# Shaping an antibody against a CBS domain protein

A phenylalanine sits on a helix of the target, a CBS domain-containing protein from Sulfolobaceae, in a site that also spans short strands and charged loops. The binder is an antibody Fv. Every structure and every effect on binding described here comes from computation rather than experiment.

Target sequence: MKLKDVFNNTRPIRIARHTSLSEALERMDKQGVKFALIVDDSKGEEIIGIVTRSIILSSLGKGISQNEPVSKVMIKNVITINGEEDLIDTFMFMMKNNITHLLAINENGKIIGVVTLRDVLSAINKECERDID

Starting Fv: VH: QVQLQESGPGLVKPSETLSLTCSVSGGLSPEAYYTWIRQPPGKGLEWVGYIFNFEIPEYNPSLKSRITISVAPSKNHFSLELTSMTAADTAVYYCARGDAGVRHKFDYWGQGTLVTVSS VL: DIVMTQSPVSLPVTPGEPASISCNSSQSLLDEDGQILLDWYLQKPGQSPKLMIYLASVQYFGVPDRFSGSGSGTDFTLKISRVEAEDVGVYYCMQNVQRPYTFGPGTRVDIK

Here is the predicted structure of the unmutated complex.
Amino acid sequence: MKLKDVFNNTRPIRIARHTSLSEALERMDKQGVKFALIVDDSKGEEIIGIVTRSIILSSLGKGISQNEPVSKVMIKNVITINGEEDLIDTFMFMMKNNITHLLAINENGKIIGVVTLRDVLSAINKECERDID
Amino acid sequence: QVQLQESGPGLVKPSETLSLTCSVSGGLSPEAYYTWIRQPPGKGLEWVGYIFNFEIPEYNPSLKSRITISVAPSKNHFSLELTSMTAADTAVYYCARGDAGVRHKFDYWGQGTLVTVSS
Amino acid sequence: DIVMTQSPVSLPVTPGEPASISCNSSQSLLDEDGQILLDWYLQKPGQSPKLMIYLASVQYFGVPDRFSGSGSGTDFTLKISRVEAEDVGVYYCMQNVQRPYTFGPGTRVDIK
Repeated sequence: MKLKDVFNNTRPIRIARHTSLSEALERMDKQGVKFALIVDDSKGEEIIGIVTRSIILSSLGKGISQNEPVSKVMIKNVITINGEEDLIDTFMFMMKNNITHLLAINENGKIIGVVTLRDVLSAINKECERDID
Repeated sequence: QVQLQESGPGLVKPSETLSLTCSVSGGLSPEAYYTWIRQPPGKGLEWVGYIFNFEIPEYNPSLKSRITISVAPSKNHFSLELTSMTAADTAVYYCARGDAGVRHKFDYWGQGTLVTVSS
Repeated sequence: DIVMTQSPVSLPVTPGEPASISCNSSQSLLDEDGQILLDWYLQKPGQSPKLMIYLASVQYFGVPDRFSGSGSGTDFTLKISRVEAEDVGVYYCMQNVQRPYTFGPGTRVDIK
């Protein structure tokens, strides 16, 4: 089973780095997406981070102001992986390197999604259940 | 699997302009950093520069006045022009792709093409 | 420019034994976010360089577990726990904390 088989192939939305947490969450909810790419709009939209809906909600729950820029809470370590990689190999890679979020790309370098450690674990558990049954 | 391949002349006269092209199988992405790196014979690697978002180049300052890197996205090519060639520019020239991840690690490289500047 | 140095220049090894390569930078390779922006490349004979390790210690996908990287600040090490014949080549460190990106001079690893 490959990474691309276990995450939604929704197109990422792009959010400017200074966008507030509340606006970022609103835009993500309006577009029905769980993650966004944070970009530096002064440099041709260079990707500088990623954010998930869960990260924003957790940050608000910890008392970070909804008016703070999304770049304050984003994941800055944007680590990429090919979406054709094997699921178990990806889990081992993430555990070995303490990685919780990966930016999935196709062979041509196009971004196709964000893969979380939770997503990978959930997919492995479902595969084990099918094999037993 | 993405493949990069350099093409261009192997021999350039002094003071002339080198023009190299890199073909990228499967096409180009605006999120990648299309890069040139060179290696003089028997020596180490030198970063020449890259182009991001098809339009935003960054060049090694030691070569900056002589370099142009450009992209032809519809042809799946990016190119290097290096003017005023001298013997010091004799090297194997590699094209490479820097990814959108951590500071553009170079995950795919072409095979390299030797360019000799003859006097 | 950040100057990168490597030692040793040449490292003859026996298959099955460990190998260790050092890399030093003229200034810190920590970025603003505390990440160490050092990569390791292997250039096998007659081939182009290939990415082995990035962020000083993260193995590139598909790289064998015998390869590991470590270090901090300005001092970095690549280790091969058990050298194999296919590990022969020149190992380059590279900093990507600031432009121009610069490579170390390389360490040649050879069997025998």

Numbering runs sequentially along each chain. Binder residues are marked VH or VL, and all others belong to the target. Each variant is compared with the baseline, the best design so far.

## The helical patch and the loop around G109

VL F61N is predicted to bind worse. In CDR-L2, the original phenylalanine lies against target I81, E85, D89 and the helical F93, whereas asparagine offers a hydrogen bond to E85. That polar contact seems a poor exchange for the surface the ring covers.

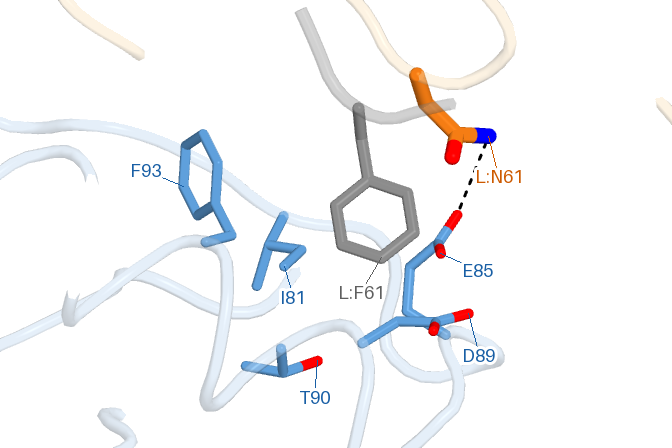
VL F61N, with the old side chain in gray, the new one in orange, and target I81, E85, D89, T90 and F93 in blue. Only one of the repeated predictions is pictured each time, with dashes for its possible hydrogen bonds; only those that persist from model to model count as bonds in the text.

VH S29M + VH V102T brings a large predicted loss. In the baseline, VH S29 hydrogen-bonds to the backbone of G109, and VH V102 pairs backbone to backbone with V78. The variant cannot be placed reliably on the target, and the blame cannot be divided between its substitutions.

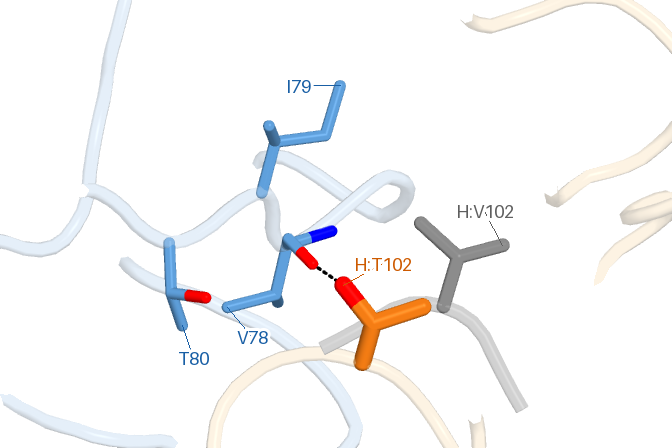
VH V102T beside target V78, I79 and T80.

With VH Y34R + VL F61I, predicted affinity falls sharply. VH Y34 only grazes N108, and the arginine finds no lasting partner. The isoleucine keeps contact with E85 but gives up I81, D89 and F93. Hydrophobicity alone may not replace a broad ring, although the arginine could also be responsible.

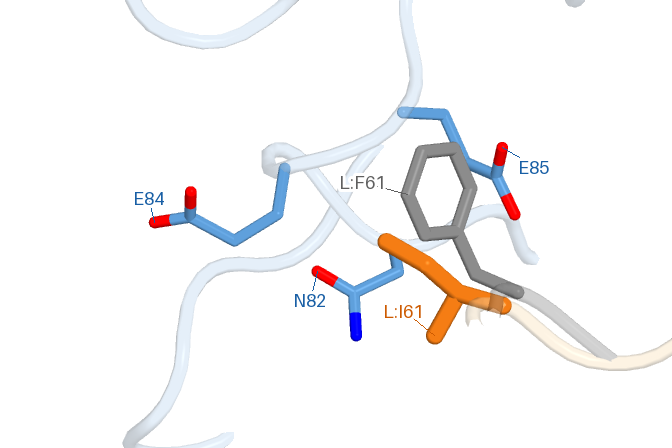
VL F61I near target N82, E84 and E85, with the old binder laid onto the new pose.

VH N53I + VL F61I is predicted to bind far worse. VH N53, in CDR-H2, has only a glancing contact with G44, and the variant yields no trustworthy binding geometry. Losing the VL ring is a plausible cause, but again it is not isolated.

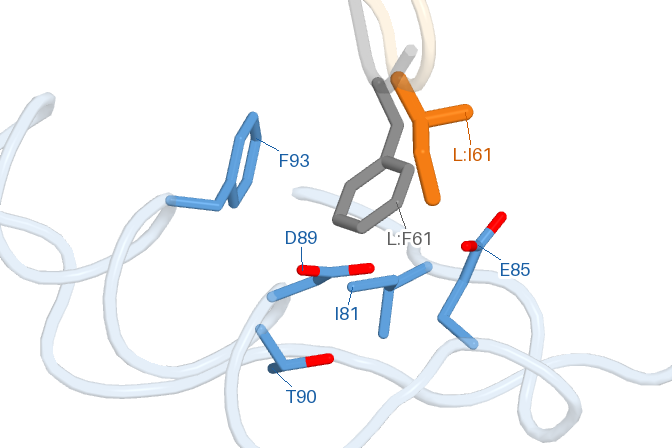
VL F61I laid onto the baseline pose, among target I81, E85, D89, T90 and F93.

VH S29R alone is predicted to diminish binding greatly. The CDR-H1 serine nestles against G109 and bonds to its backbone, while the arginine variant has no dependable pose. Together with the methionine variant, this suggests that the loop leaves little room for a long side chain.

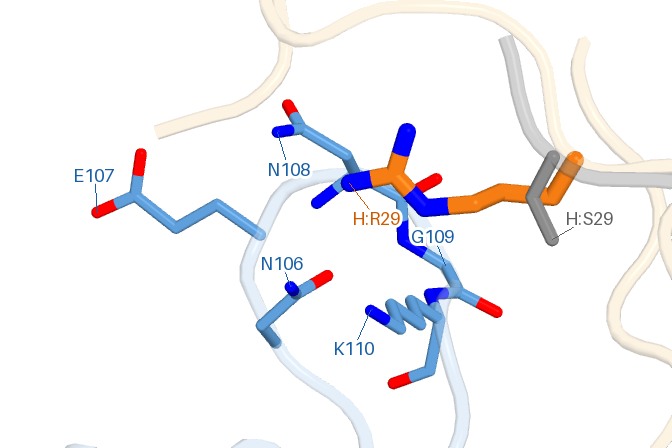
VH S29R laid onto the baseline pose, beside the target loop from N106 to K110.

## Around the target's R14 and R17

VH E31D + VH V102S is predicted to bind better and becomes the baseline. The shorter aspartate keeps the salt bridge to R14 and the bond to I111's backbone, and adds a salt bridge to R11. In CDR-H3, serine preserves the backbone pairing with V78 and bonds to that backbone through its hydroxyl too. Elsewhere, VL E32 and VL D33 gain salt bridges to R17. Either substitution could account for the gain.

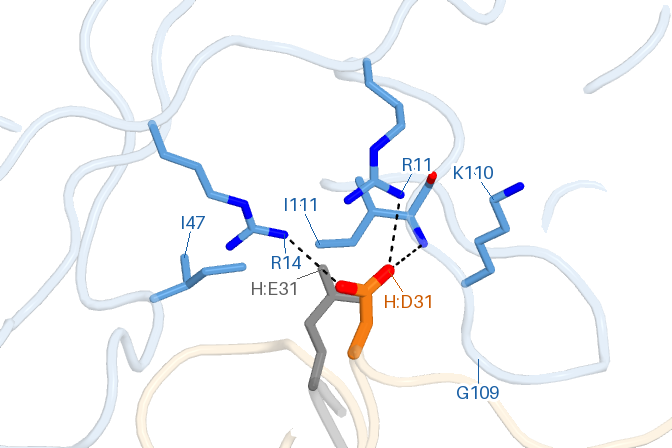
VH E31D with target R11, R14, K110 and I111.

Predicted binding is weaker with VL D33N. The CDR-L1 aspartate pairs with R17 and rests against M74 and K76, but asparagine retains only the K76 contact. Because these side chains are similar in size, the missing charge is the likely cause.

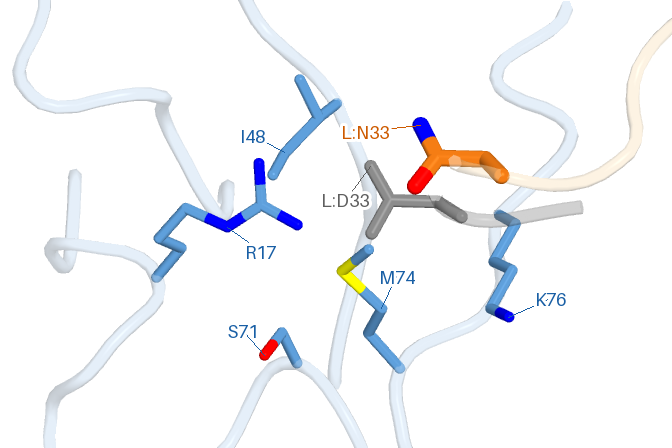
VL D33N near target R17, M74 and K76.

## The VH loops over the strands

VH D31L + VH I56L + VH A100L + VH K105H gives a large predicted loss. In the baseline, the aspartate engages R11 and R14, the isoleucine brushes G44, the alanine meets I111 and the lysine hydrogen-bonds to T80. No reliable complex emerges for the variant, so the loss of charged partners is only a possible explanation.

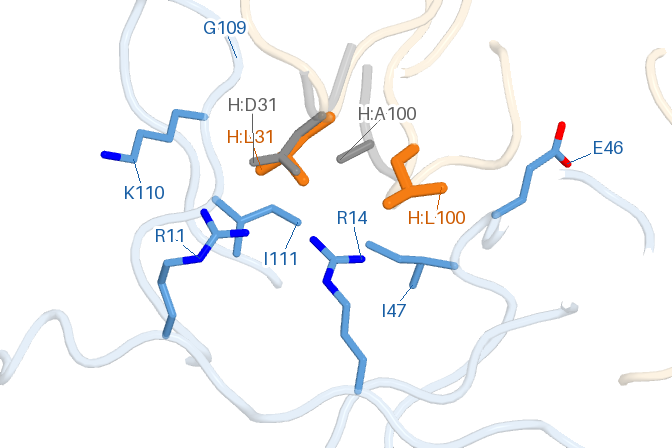
VH D31L and VH A100L laid onto the baseline pose, near target R11, R14, E46 and I111.

Predicted affinity falls steeply for VH Y34F + VH F52G + VH R97K + VL L55A. Beforehand, VH Y34 skims N108, VH F52 covers G44, VH R97 bonds to E107's backbone and VL L55 leans on N77. Glycine and alanine remove much packing surface, and lysine lacks arginine's hydrogen-bonding geometry. With the variant's placement uncertain, which change matters most is unknown.

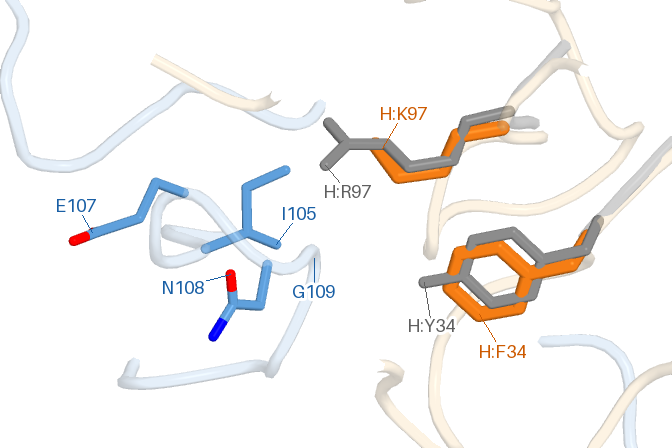
VH R97K and VH Y34F beside target I105, E107, N108 and G109.

VH Y50W + VH D99I is predicted to bind much worse. The tyrosine hydrogen-bonds to E46, whereas tryptophan makes no consistent contact. Isoleucine touches T80 and I105 but cannot reproduce the aspartate's hydrogen bond to T80, and VH S102 loses its backbone pairing with V78. The added hydrophobic contact apparently fails to repay these polar losses.

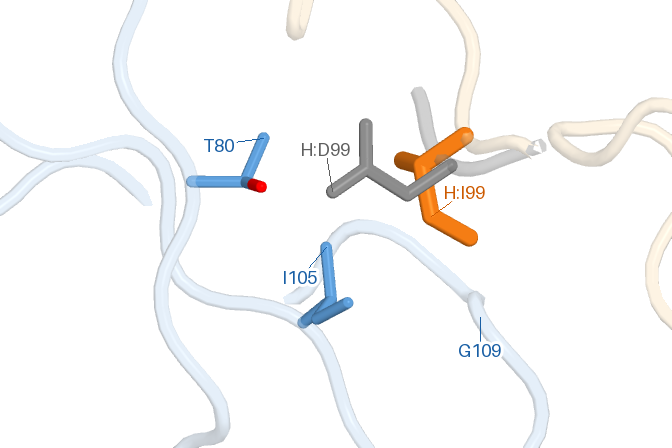
VH D99I with target T80, I105 and G109.

VH G27W + VH S102Y is predicted to diminish binding. The glycine scarcely reaches N108. Tryptophan bonds to that residue through its own backbone, but VH G26 loses the equivalent bond. Tyrosine reaches I48 and keeps the backbone pairing with V78, yet lacks serine's side-chain bond there, which may contribute to the loss.

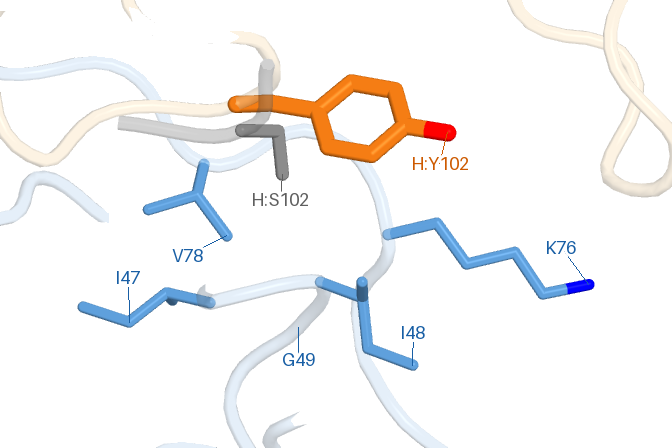
VH S102Y near target I48, K76 and V78.

## CDR-L1 and the neighboring VH loops

VL Q35V is predicted to boost binding and is carried forward. Both glutamine and valine lie against K76. Elsewhere, VH V2 gains contact with E107 and VH D31 loses its salt bridge to R11. These contacts do not clearly explain the improvement.

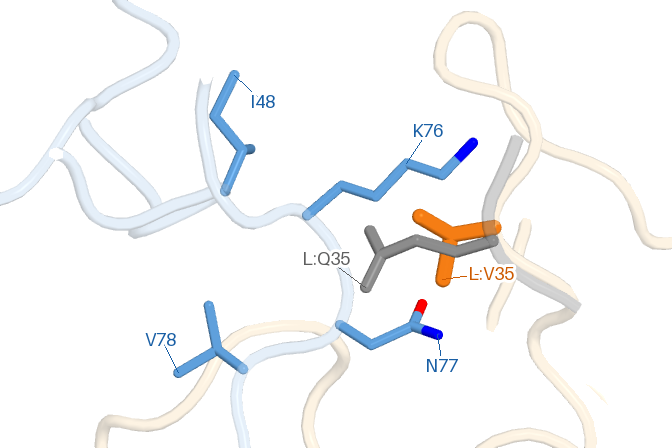
VL Q35V beside target I48, K76, N77 and V78.

Predicted affinity rises with VH D99N + VH A100N + VH H104R + VL E32R, and all four join the baseline. VH N99 gives up the bond to T80 but stays against I105. Where alanine touched I111, VH N100 hydrogen-bonds to the backbones of E45 and I47. VH R104 turns histidine's hydrogen bond with E46 into a salt bridge, a natural match for this acidic loop.

VL R32 escapes the glutamate's closeness to the acidic D40, but trades a salt bridge with R17 for contact between like charges. The new CDR-H3 bonds plausibly outweigh that cost, although no substitution is tested alone.

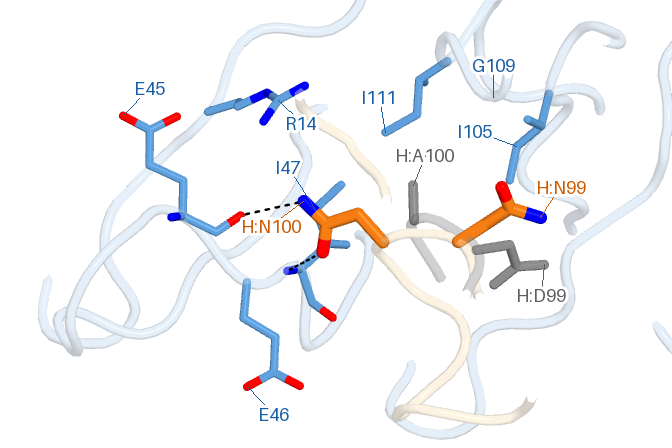
VH A100N and VH D99N among target E45, E46, I47, I105 and I111.

VH D31S + VL R32I produces a predicted loss. Serine forfeits the salt bridge to R14 and only brushes I111, while isoleucine hardly reaches R17. VH S29 also loses its bond to G109. Removing the like-charge pairing at R17 apparently does not make up for the lost contacts.

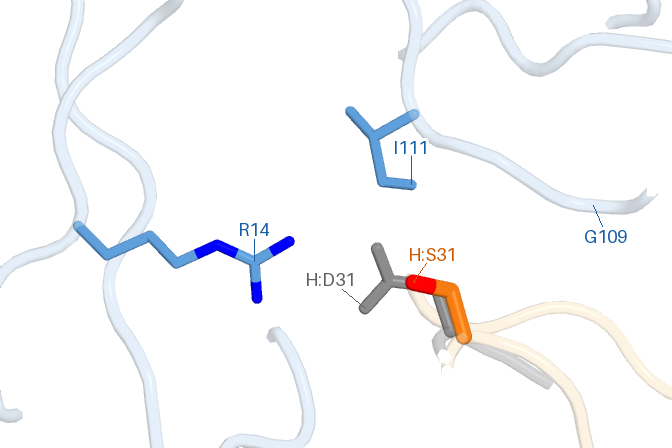
VH D31S near target R14, G109 and I111.

## The whole interface

The best design carries VH E31D + D99N + A100N + V102S + H104R and VL E32R + Q35V. It is predicted to bind far better than the starting Fv, and its interface is modelled with confidence.

Final Fv: VH: QVQLQESGPGLVKPSETLSLTCSVSGGLSPDAYYTWIRQPPGKGLEWVGYIFNFEIPEYNPSLKSRITISVAPSKNHFSLELTSMTAADTAVYYCARGNNGSRRKFDYWGQGTLVTVSS VL: DIVMTQSPVSLPVTPGEPASISCNSSQSLLDRDGVILLDWYLQKPGQSPKLMIYLASVQYFGVPDRFSGSGSGTDFTLKISRVEAEDVGVYYCMQNVQRPYTFGPGTRVDIK

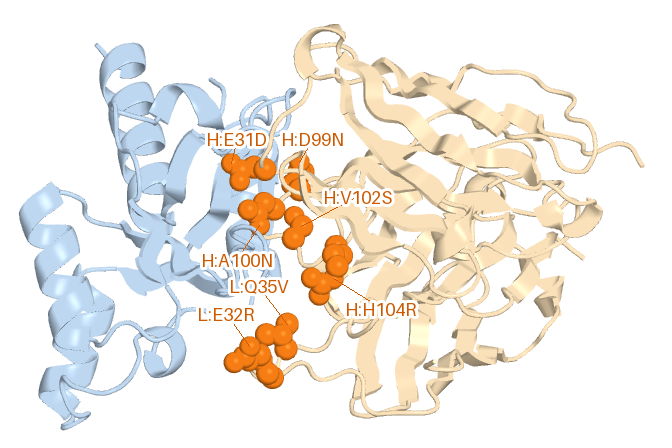
The final complex, with the target in pale blue, the binder in pale orange and the side chains that differ from the start as orange spheres.

The predictions favor an aromatic anchor combined with well-placed polar groups. Single substitutions give the clearest guidance: phenylalanine at VL 61 over I81 and F93, a small serine at VH 29 against G109, a negative charge at VL 33 facing R17, and valine over glutamine at VL 35.

Combined substitutions point more tentatively to aspartate at VH 31 for R14, serine at VH 102 for the V78 backbone, and asparagine at VH 100 with arginine at VH 104 for the acidic loop around E46. The predictions discourage long side chains at VH 29, removing the ring at VL 61 and neutralizing VL 33. Less certainly, they also disfavor replacing the polar contacts of the VH loops with bulky hydrophobic side chains.